The target was a homing endonuclease LAGLIDADG domain-containing protein from a marine sediment metagenome.

Target sequence: MCLEAYAAGIMDGDGSIQIQELHDRRTPVTKTRYRFIIYLAGCERAPIDLLCDQWGGGICETQTLTGRSYFKWWVMGDKATRFLEDILPYLVGKTDQALLALEFQHKDRDATDDKAMRARMRTLATRGKNSVTA

Starting nanobody, numbered sequentially along the chain: QVQLQESGGGSVQPGGSLTLSCAASGYISENAEMGWFRQAPGKENEGVAAILLINGFITYADSVKGRFTISRDNAKDTVYLRMNSLKPEDTAIYYCASEQDDLPRGRSTLYWGQGTQVTVSS

Co-folded model of the target and the binder:
């Protein structure tokens, strides 16, 4: 089993590649910041354990609004960059999102508008998703 | 700041159908959960259906599974609850809710709508 191909399949189906706007104001100077994060939620622990064992990150067990248990996995920083680089050859549905996230991580600090890159990521994340039937 | 507005409630006979809508205004996180609660007279709130916005993962209360369907309109920031095969015990005020957390900080905020009445009676 190629673990990178397995992880790409999970990410294409249930994962999210995000550029988050940070609103934590614990520092003395209020400042809007942006962060790349990989995020996955699922009802079974075992796939999440495999991802965490190989690429690190955090795991949390929580409950939906209906009281059903589910698990969250996330990874940030250099570990998230390595994760994307490892799985990129196998991604199908989220290739554009992965490429944008890698651009965000390697961007020229003088020329990049983080807010615009977040907007592009949100647009990519919503294209092609099924619409609700009325 | 998020505001939730429900619509679509009303009265139906047993076996009938209704679709509730919840329109969200303000910022909805990519990691948010949206869903529906209900409160029948003399009972505690019951979570009815929920959807995780990140991946569309859906859960239902056992009492409504197979009869109710939660769904989302990607274009409108709107969540729906289609209720089929309605029973008198489904009579309640239905509330839209959204839980938004601040990963990895572990903080969450739960937002509620004002509620919409659903009445099922012969």
């Amino acid at each position: 089993m190629c673990l990178e191909a397995y992880a790409a399949g999970i990410m294409d189906g249930d994962g999210s590649i995000q550029i988050q706007e940070l609103h934590d104001r614990r520092t003395p100077v209020t400042k809007t910041r942006y962060r790349f994060i990989i995020y996955l939620a699922g009802c079974e622990r075992a796939p999440i354990d495999l991802l965490c064992d190989q690429w690190g990150g955090g795991i949390c067990e929580t409950q939906t609004l209906t009281g059903r248990s589910y698990f969250k996995w996330w990874v940030m920083g250099d570990k998230a960059t390595r994760f994307l680089e490892d799985i990129l050859p196998y991604l199908v549905g989220k290739t554009d999102q992965a490429l944008l996230a890698l651009e965000f991580q390697h961007k020229d600090r003088d020329a990049t508008d983080d807010k615009a890159m977040r907007a592009r990521m949100r647009t990519l994340a919503t294209r092609g998703k099924n619409s609700v039937t009325a | 700041q998020v505001q939730l507005q429900e619509s679509g409630g009303g009265s139906v006979q047993p076996g009938g159908s209704l679709t509730l809508s919840c329109a969200a205004s303000g910022y909805i996180s990519e990691n948010a959960e949206m869903g529906w609660f209900r409160q029948a007279p003399g009972k505690e709130n019951e979570g009815v259906a929920a959807i995780l916005l990140i991946n569309g993962f859906i859960t239902y209360a056992d009492s409504v599974k197979g009869r109710f369907t939660i769904s989302r309109d990607n274009a409108k920031d709107t969540v729906y609850l289609r209720m089929n095969s309605l029973k008198p015990e489904d009579t309640a005020i239905y509330y839209c809710a959204s839980e938004q957390d601040d990963l990895p900080r572990g903080r969450s905020t739960l937002y509620w709508g004002q509620g919409t009445q659903v009445t099922v009676s012969s």

All structures and binding effects described here were computed rather than measured.

The first variant combined Gly35Ala and Phe57Glu, and its predicted engagement of the target fell relative to the parent, the best design so far. In CDR2, position 57 traded packing on target Cys43 for a salt bridge with target Arg68, and nearby Thr59 lost its hydrogen bond to target Thr64. Ala35 packed against target Leu65, but binder Ala50 no longer did. The new charge pair may not have repaid the lost packing. Neither change was kept.

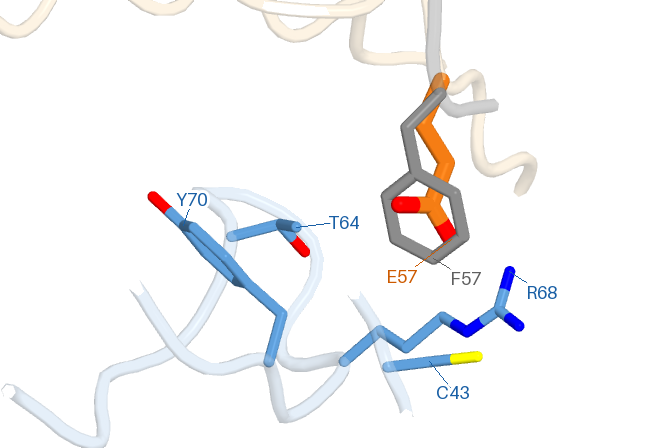
Phe57Glu near target Cys43, Thr64 and Arg68, with the old side chain gray, the new one orange and target residues blue. Dashes in these pictures mark polar contacts in a single prediction; a bond that most other predictions lack is treated as absent in the text.

The Leu52Trp and Thr59Tyr variant was predicted to be strongly affinity-lowering and was dropped. Trp52 kept the contact with target Tyr70 and added target Ala41. Tyr59 packed on target Cys43, Thr64 and Arg68, but gave up threonine's hydrogen bonds to target Thr64 and Thr66. Extra aromatic bulk in CDR2 was perhaps a poor substitute for a small, well-placed hydroxyl.

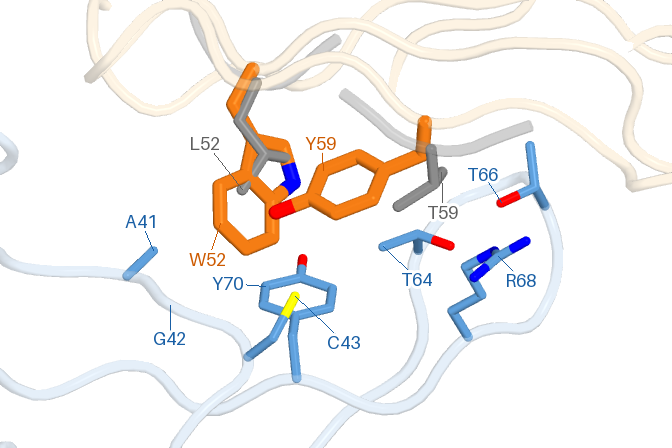
Leu52Trp and Thr59Tyr among target Ala41, Cys43, Thr64, Thr66, Arg68 and Tyr70.

With Tyr27Arg and Glu99Arg in place, predicted binding rose, and this variant became the parent. In CDR1, position 27 exchanged a hydrogen bond to target Arg118 for a salt bridge with target Glu21, plus hydrogen bonding and packing with target His23. In CDR3, Glu99 had only grazed target Leu65, whereas the longer arginine donated a hydrogen bond to the backbone of target Gln63. Either change could have supplied the gain.

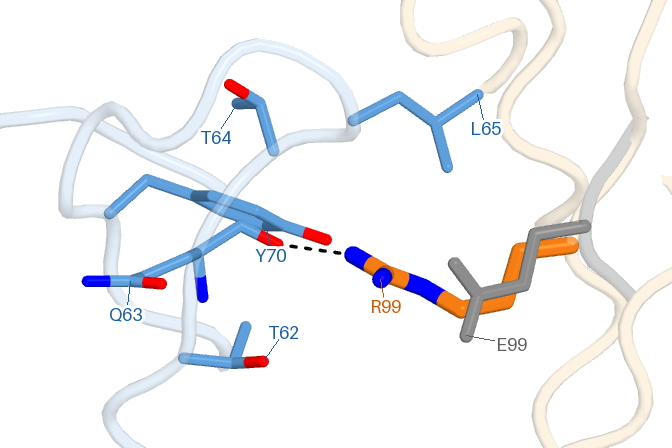
Glu99Arg beside target Thr62, Gln63, Thr64, Leu65 and Tyr70.

Glu33Tyr together with Asp101Glu was expected to weaken the complex greatly, so the parent stayed. Glu101 preserved the salt bridge to target Lys72. Tyr33 still packed on target Thr64 and Leu65, but its hydrogen bond moved from the backbone of target Leu65 to that of Gln63, while binder Arg99 lost its own bond there. The ring may have displaced the arginine.

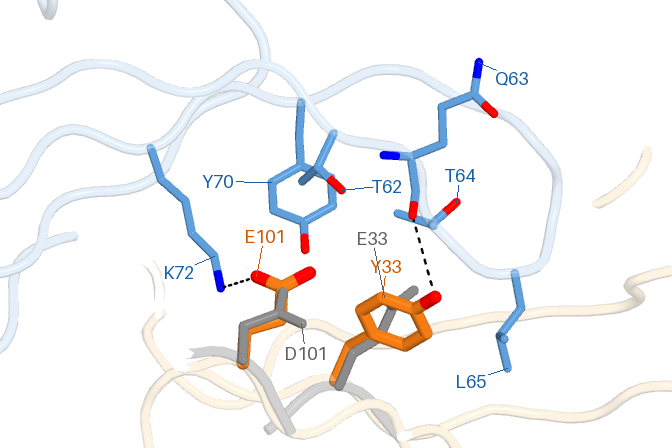
Glu33Tyr and Asp101Glu with target Gln63, Thr64, Leu65 and Lys72.

Leu103Trp and Leu110Pro in CDR3 were expected to lower affinity and were not retained. Leu103 had packed against target Tyr39, Cys60, Lys72 and Trp74. Tryptophan held only the aromatic partners, and neighboring Pro104 lost target Ile37, suggesting a poorer fit for the larger side chain. Pro110 came into closer contact with target Leu65.

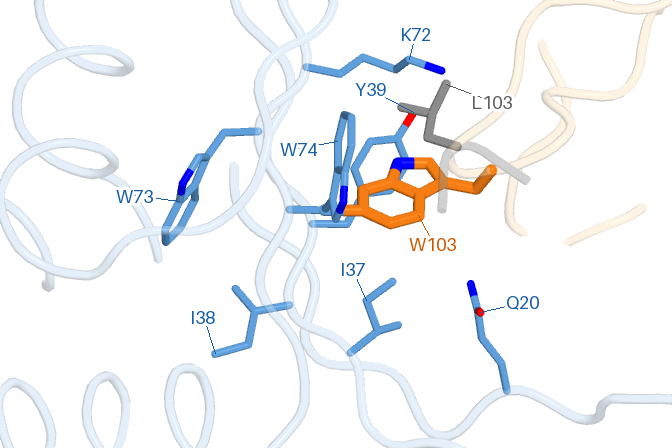
Leu103Trp near target Ile37, Tyr39, Lys72 and Trp74.

What Ser29Asp did on its own was boost predicted binding, and it was carried forward. This CDR1 serine had made no lasting contact, whereas aspartate formed salt bridges with target Arg118 and Arg122. Adjacent Glu30 also gained a hydrogen bond to target Ser16. Placing a carboxylate beside these helical arginines was the likely source of the benefit.

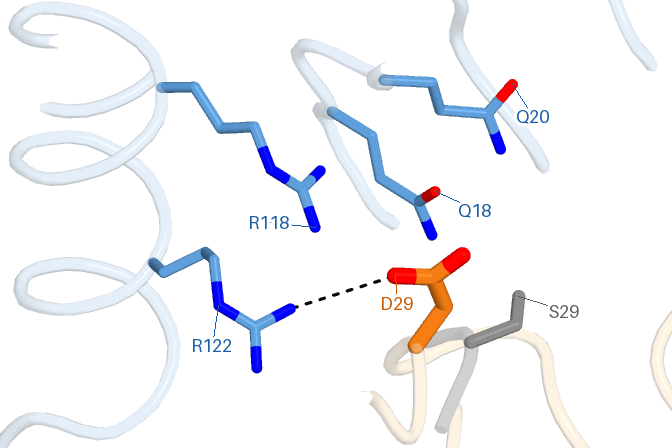
Ser29Asp facing target Arg118 and Arg122.

The modelled effect of Arg99Lys with Leu103Met was reduced engagement, leaving the parent unchanged. Lys99 kept the backbone bond to target Gln63 but swapped arginine's hydrogen bond with target Tyr70 for one with Thr62. Met103 retained target Tyr39 and Trp74 while losing Cys60 and Lys72, so leucine's branched shape may have mattered. Binder Asp29 also lost target Arg122, a distant shift that recurred with unrelated changes and was hard to interpret.

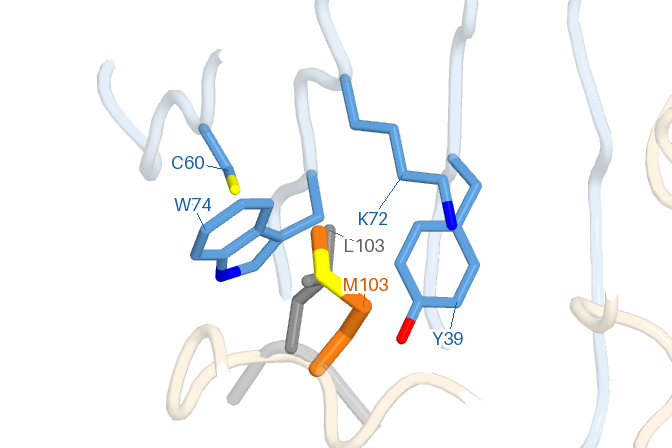
Leu103Met with target Tyr39, Cys60, Lys72 and Trp74.

Ile51Leu plus Pro104Leu was classed as affinity-lowering in the prediction and was set aside. Position 51 in CDR2 had no steady target contact with either residue. Pro104 had rested against target Arg35, Ile37, Trp74 and Met76, of which leucine reached only Met76. Proline's compact ring probably both fitted this surface and held CDR3 in shape.

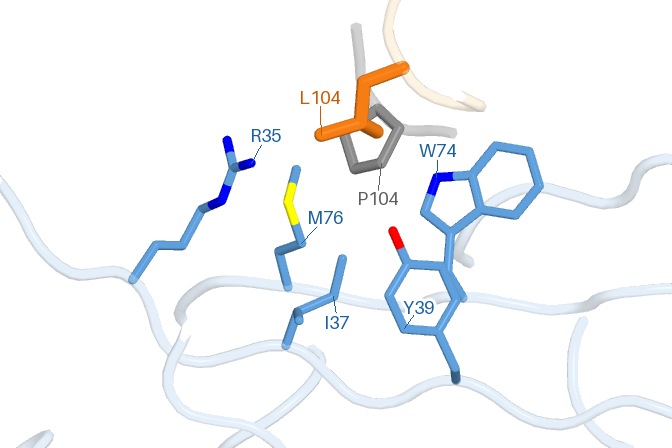
Pro104Leu among target Arg35, Ile37, Trp74 and Met76.

With Leu103Asp alone, computed binding fell, and leucine was kept. Aspartate lost the packing on target Tyr39, Cys60, Lys72 and Trp74 and formed no stable salt bridge, even with the lysine nearby. A carboxylate is costly to strip of water, and this patch appeared to need a hydrophobic partner.

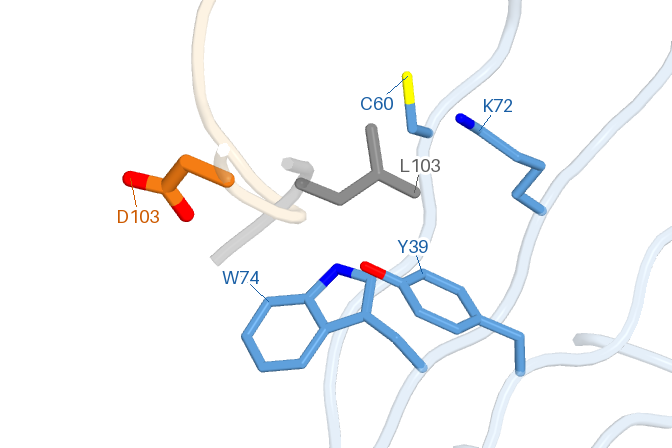
Leu103Asp near target Tyr39, Cys60, Lys72 and Trp74.

Ile51Leu, now paired with Asp102Trp, was expected to weaken the complex and was again discarded. Position 51 remained out of contact. In CDR3, Asp102 had formed a salt bridge with target Arg35, and tryptophan found no steady partner in its place. The missing charge was a plausible cause, although an effect of Leu51 could not be excluded.

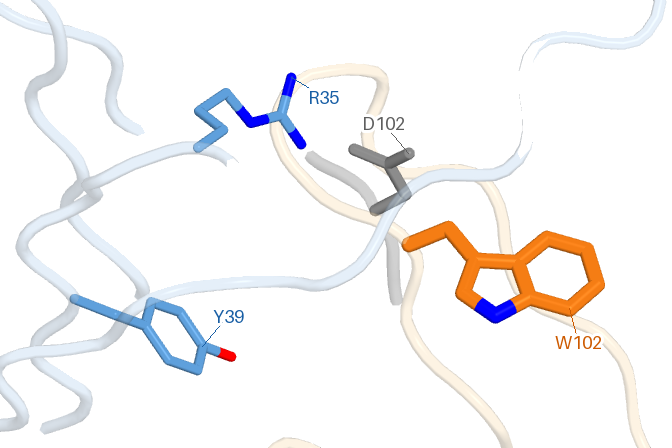
Asp102Trp beside target Arg35 and Tyr39.

Asn55Glu in CDR2 was expected to lower affinity, and the parent stood. Asparagine had packed on and hydrogen-bonded to target Asp14, while glutamate left it and touched target Ala41 instead. An amide can donate a hydrogen bond to an aspartate, but another carboxylate would tend to be repelled, which likely explained the loss.

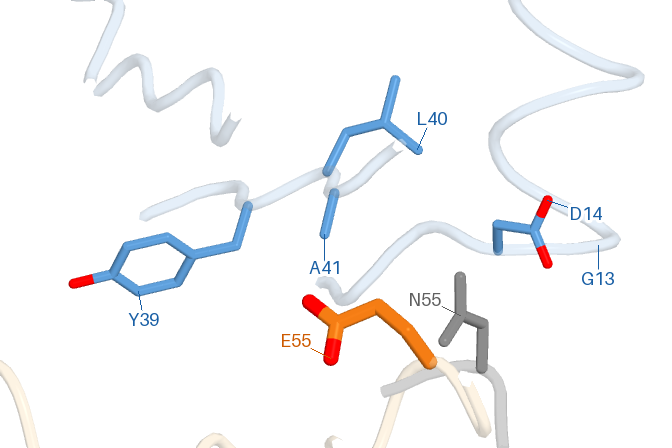
Asn55Glu near target Asp14 and Ala41.

Arg99Leu by itself reduced predicted binding and was not adopted. The hydrogen bonds to target Tyr70 and the backbone of target Gln63 disappeared, and leucine only brushed target Leu65. This supported a real role for a long hydrogen-bond donor at position 99.

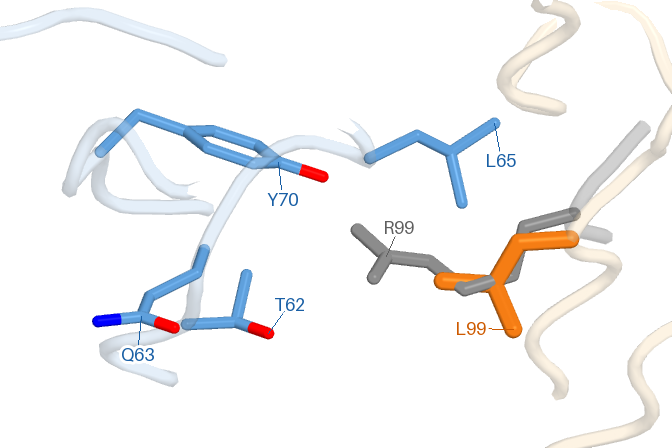
Arg99Leu with target Gln63, Leu65 and Tyr70.

For Glu33Tyr with Asp102Gln, predicted engagement dropped far below that of the parent, which was retained. The variant could not be placed reliably on the target, so no new contacts could explain the result. The changes removed the glutamate that met target Thr64 and Leu65 and the charge that paired with target Arg35. Both variants carrying Tyr33 fared very poorly, casting suspicion on it without isolating it.

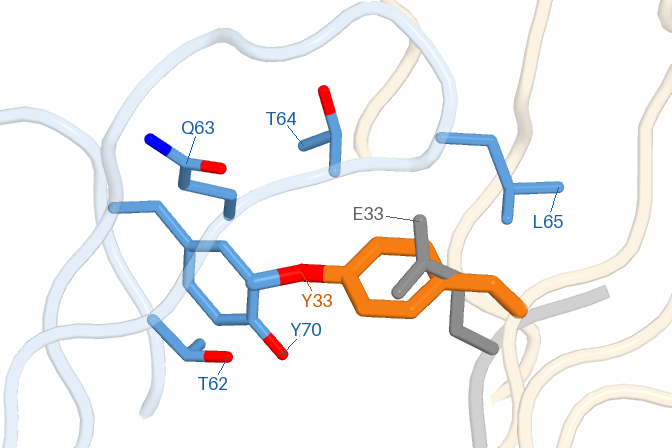
Glu33Tyr near target Gln63, Thr64 and Leu65.

The Asn31Trp and Asp102Asn variant was predicted to be affinity-lowering and was left behind. In CDR1, Trp31 packed on target Gln18 and Tyr39 but lacked asparagine's hydrogen bond to Gln18. Asn102, close to aspartate in shape but neutral, lost contact with target Arg35. Either loss could have contributed.

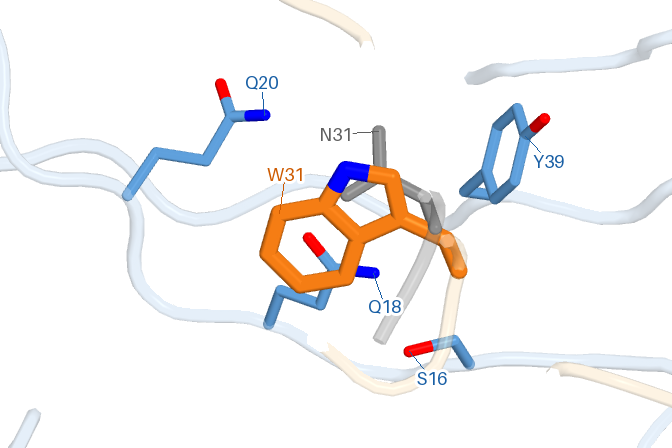
Asn31Trp among target Ser16, Gln18, Gln20 and Tyr39.

With Gly35Ser and Ala50Arg in place, predicted binding fell sharply, and neither was kept. Ser35 lost glycine's faint contact with target Leu65. In CDR2, Arg50 still packed on that leucine and added a hydrogen bond to the backbone of target Gln63, but binder Glu33 lost target Thr64 and paired with target Lys72. A long, charged side chain may have crowded the seat for the target's leucine.

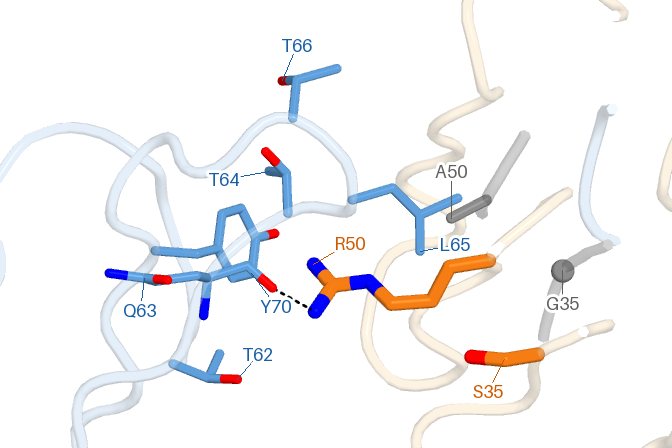
Gly35Ser and Ala50Arg around target Gln63, Thr64 and Leu65.

Ile58Ala together with Ala97His was expected to strengthen the complex, and both were kept. Position 58 in CDR2 had no consistent target contact before or after. At the base of CDR3, histidine packed on target Leu65, which alanine had scarcely reached, and binder Arg99 gained a hydrogen bond to target Thr62. Fuller enclosure of the leucine was a reasonable explanation, though the changes were not tested separately.

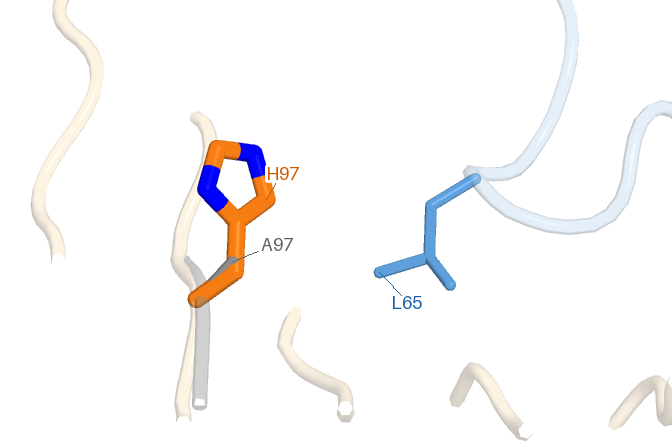
Ala97His beside target Leu65.

This variant was the best overall, carrying Tyr27Arg, Ser29Asp, Ile58Ala, Ala97His and Glu99Arg. It was predicted to bind far better than the start, with a confidently modelled interface. Arg27 now lay against the like-charged target Arg122, away from its earlier partners, so its contribution remained uncertain.

Final sequence: QVQLQESGGGSVQPGGSLTLSCAASGRIDENAEMGWFRQAPGKENEGVAAILLINGFATYADSVKGRFTISRDNAKDTVYLRMNSLKPEDTAIYYCHSRQDDLPRGRSTLYWGQGTQVTVSS

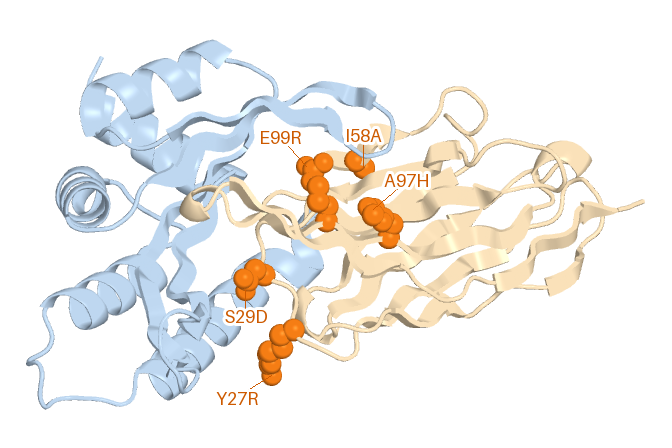
The whole final complex, with the target pale blue, the binder pale orange and side chains that differ from the start as orange spheres.

The predictions favored acidic binder residues facing the target's basic ones: Asp29 at Arg118 and Arg122, Asp101 at Lys72, and Asp102 at Arg35. They favored moderately sized hydrophobic residues, binder Leu103 and Pro104, on the surface around target Tyr39 and Trp74. The best design also surrounded target Leu65 with binder Glu33, Phe37, Ala50 and His97, and kept binder Phe57 on target Cys43. Hydrogen-bond donors were preferred at binder Arg99, toward target Thr62, Gln63 and Tyr70, at Asn55, toward target Asp14, and probably at Thr59, toward target Thr64 and Thr66.

Single changes argued against an acid at binder position 55 or 103 and against leucine at 99. Paired changes suggested, less firmly, avoiding loss of the charge at 102, replacement of Pro104, and bulky side chains at 31, 33, 50, 52, 59 or 103.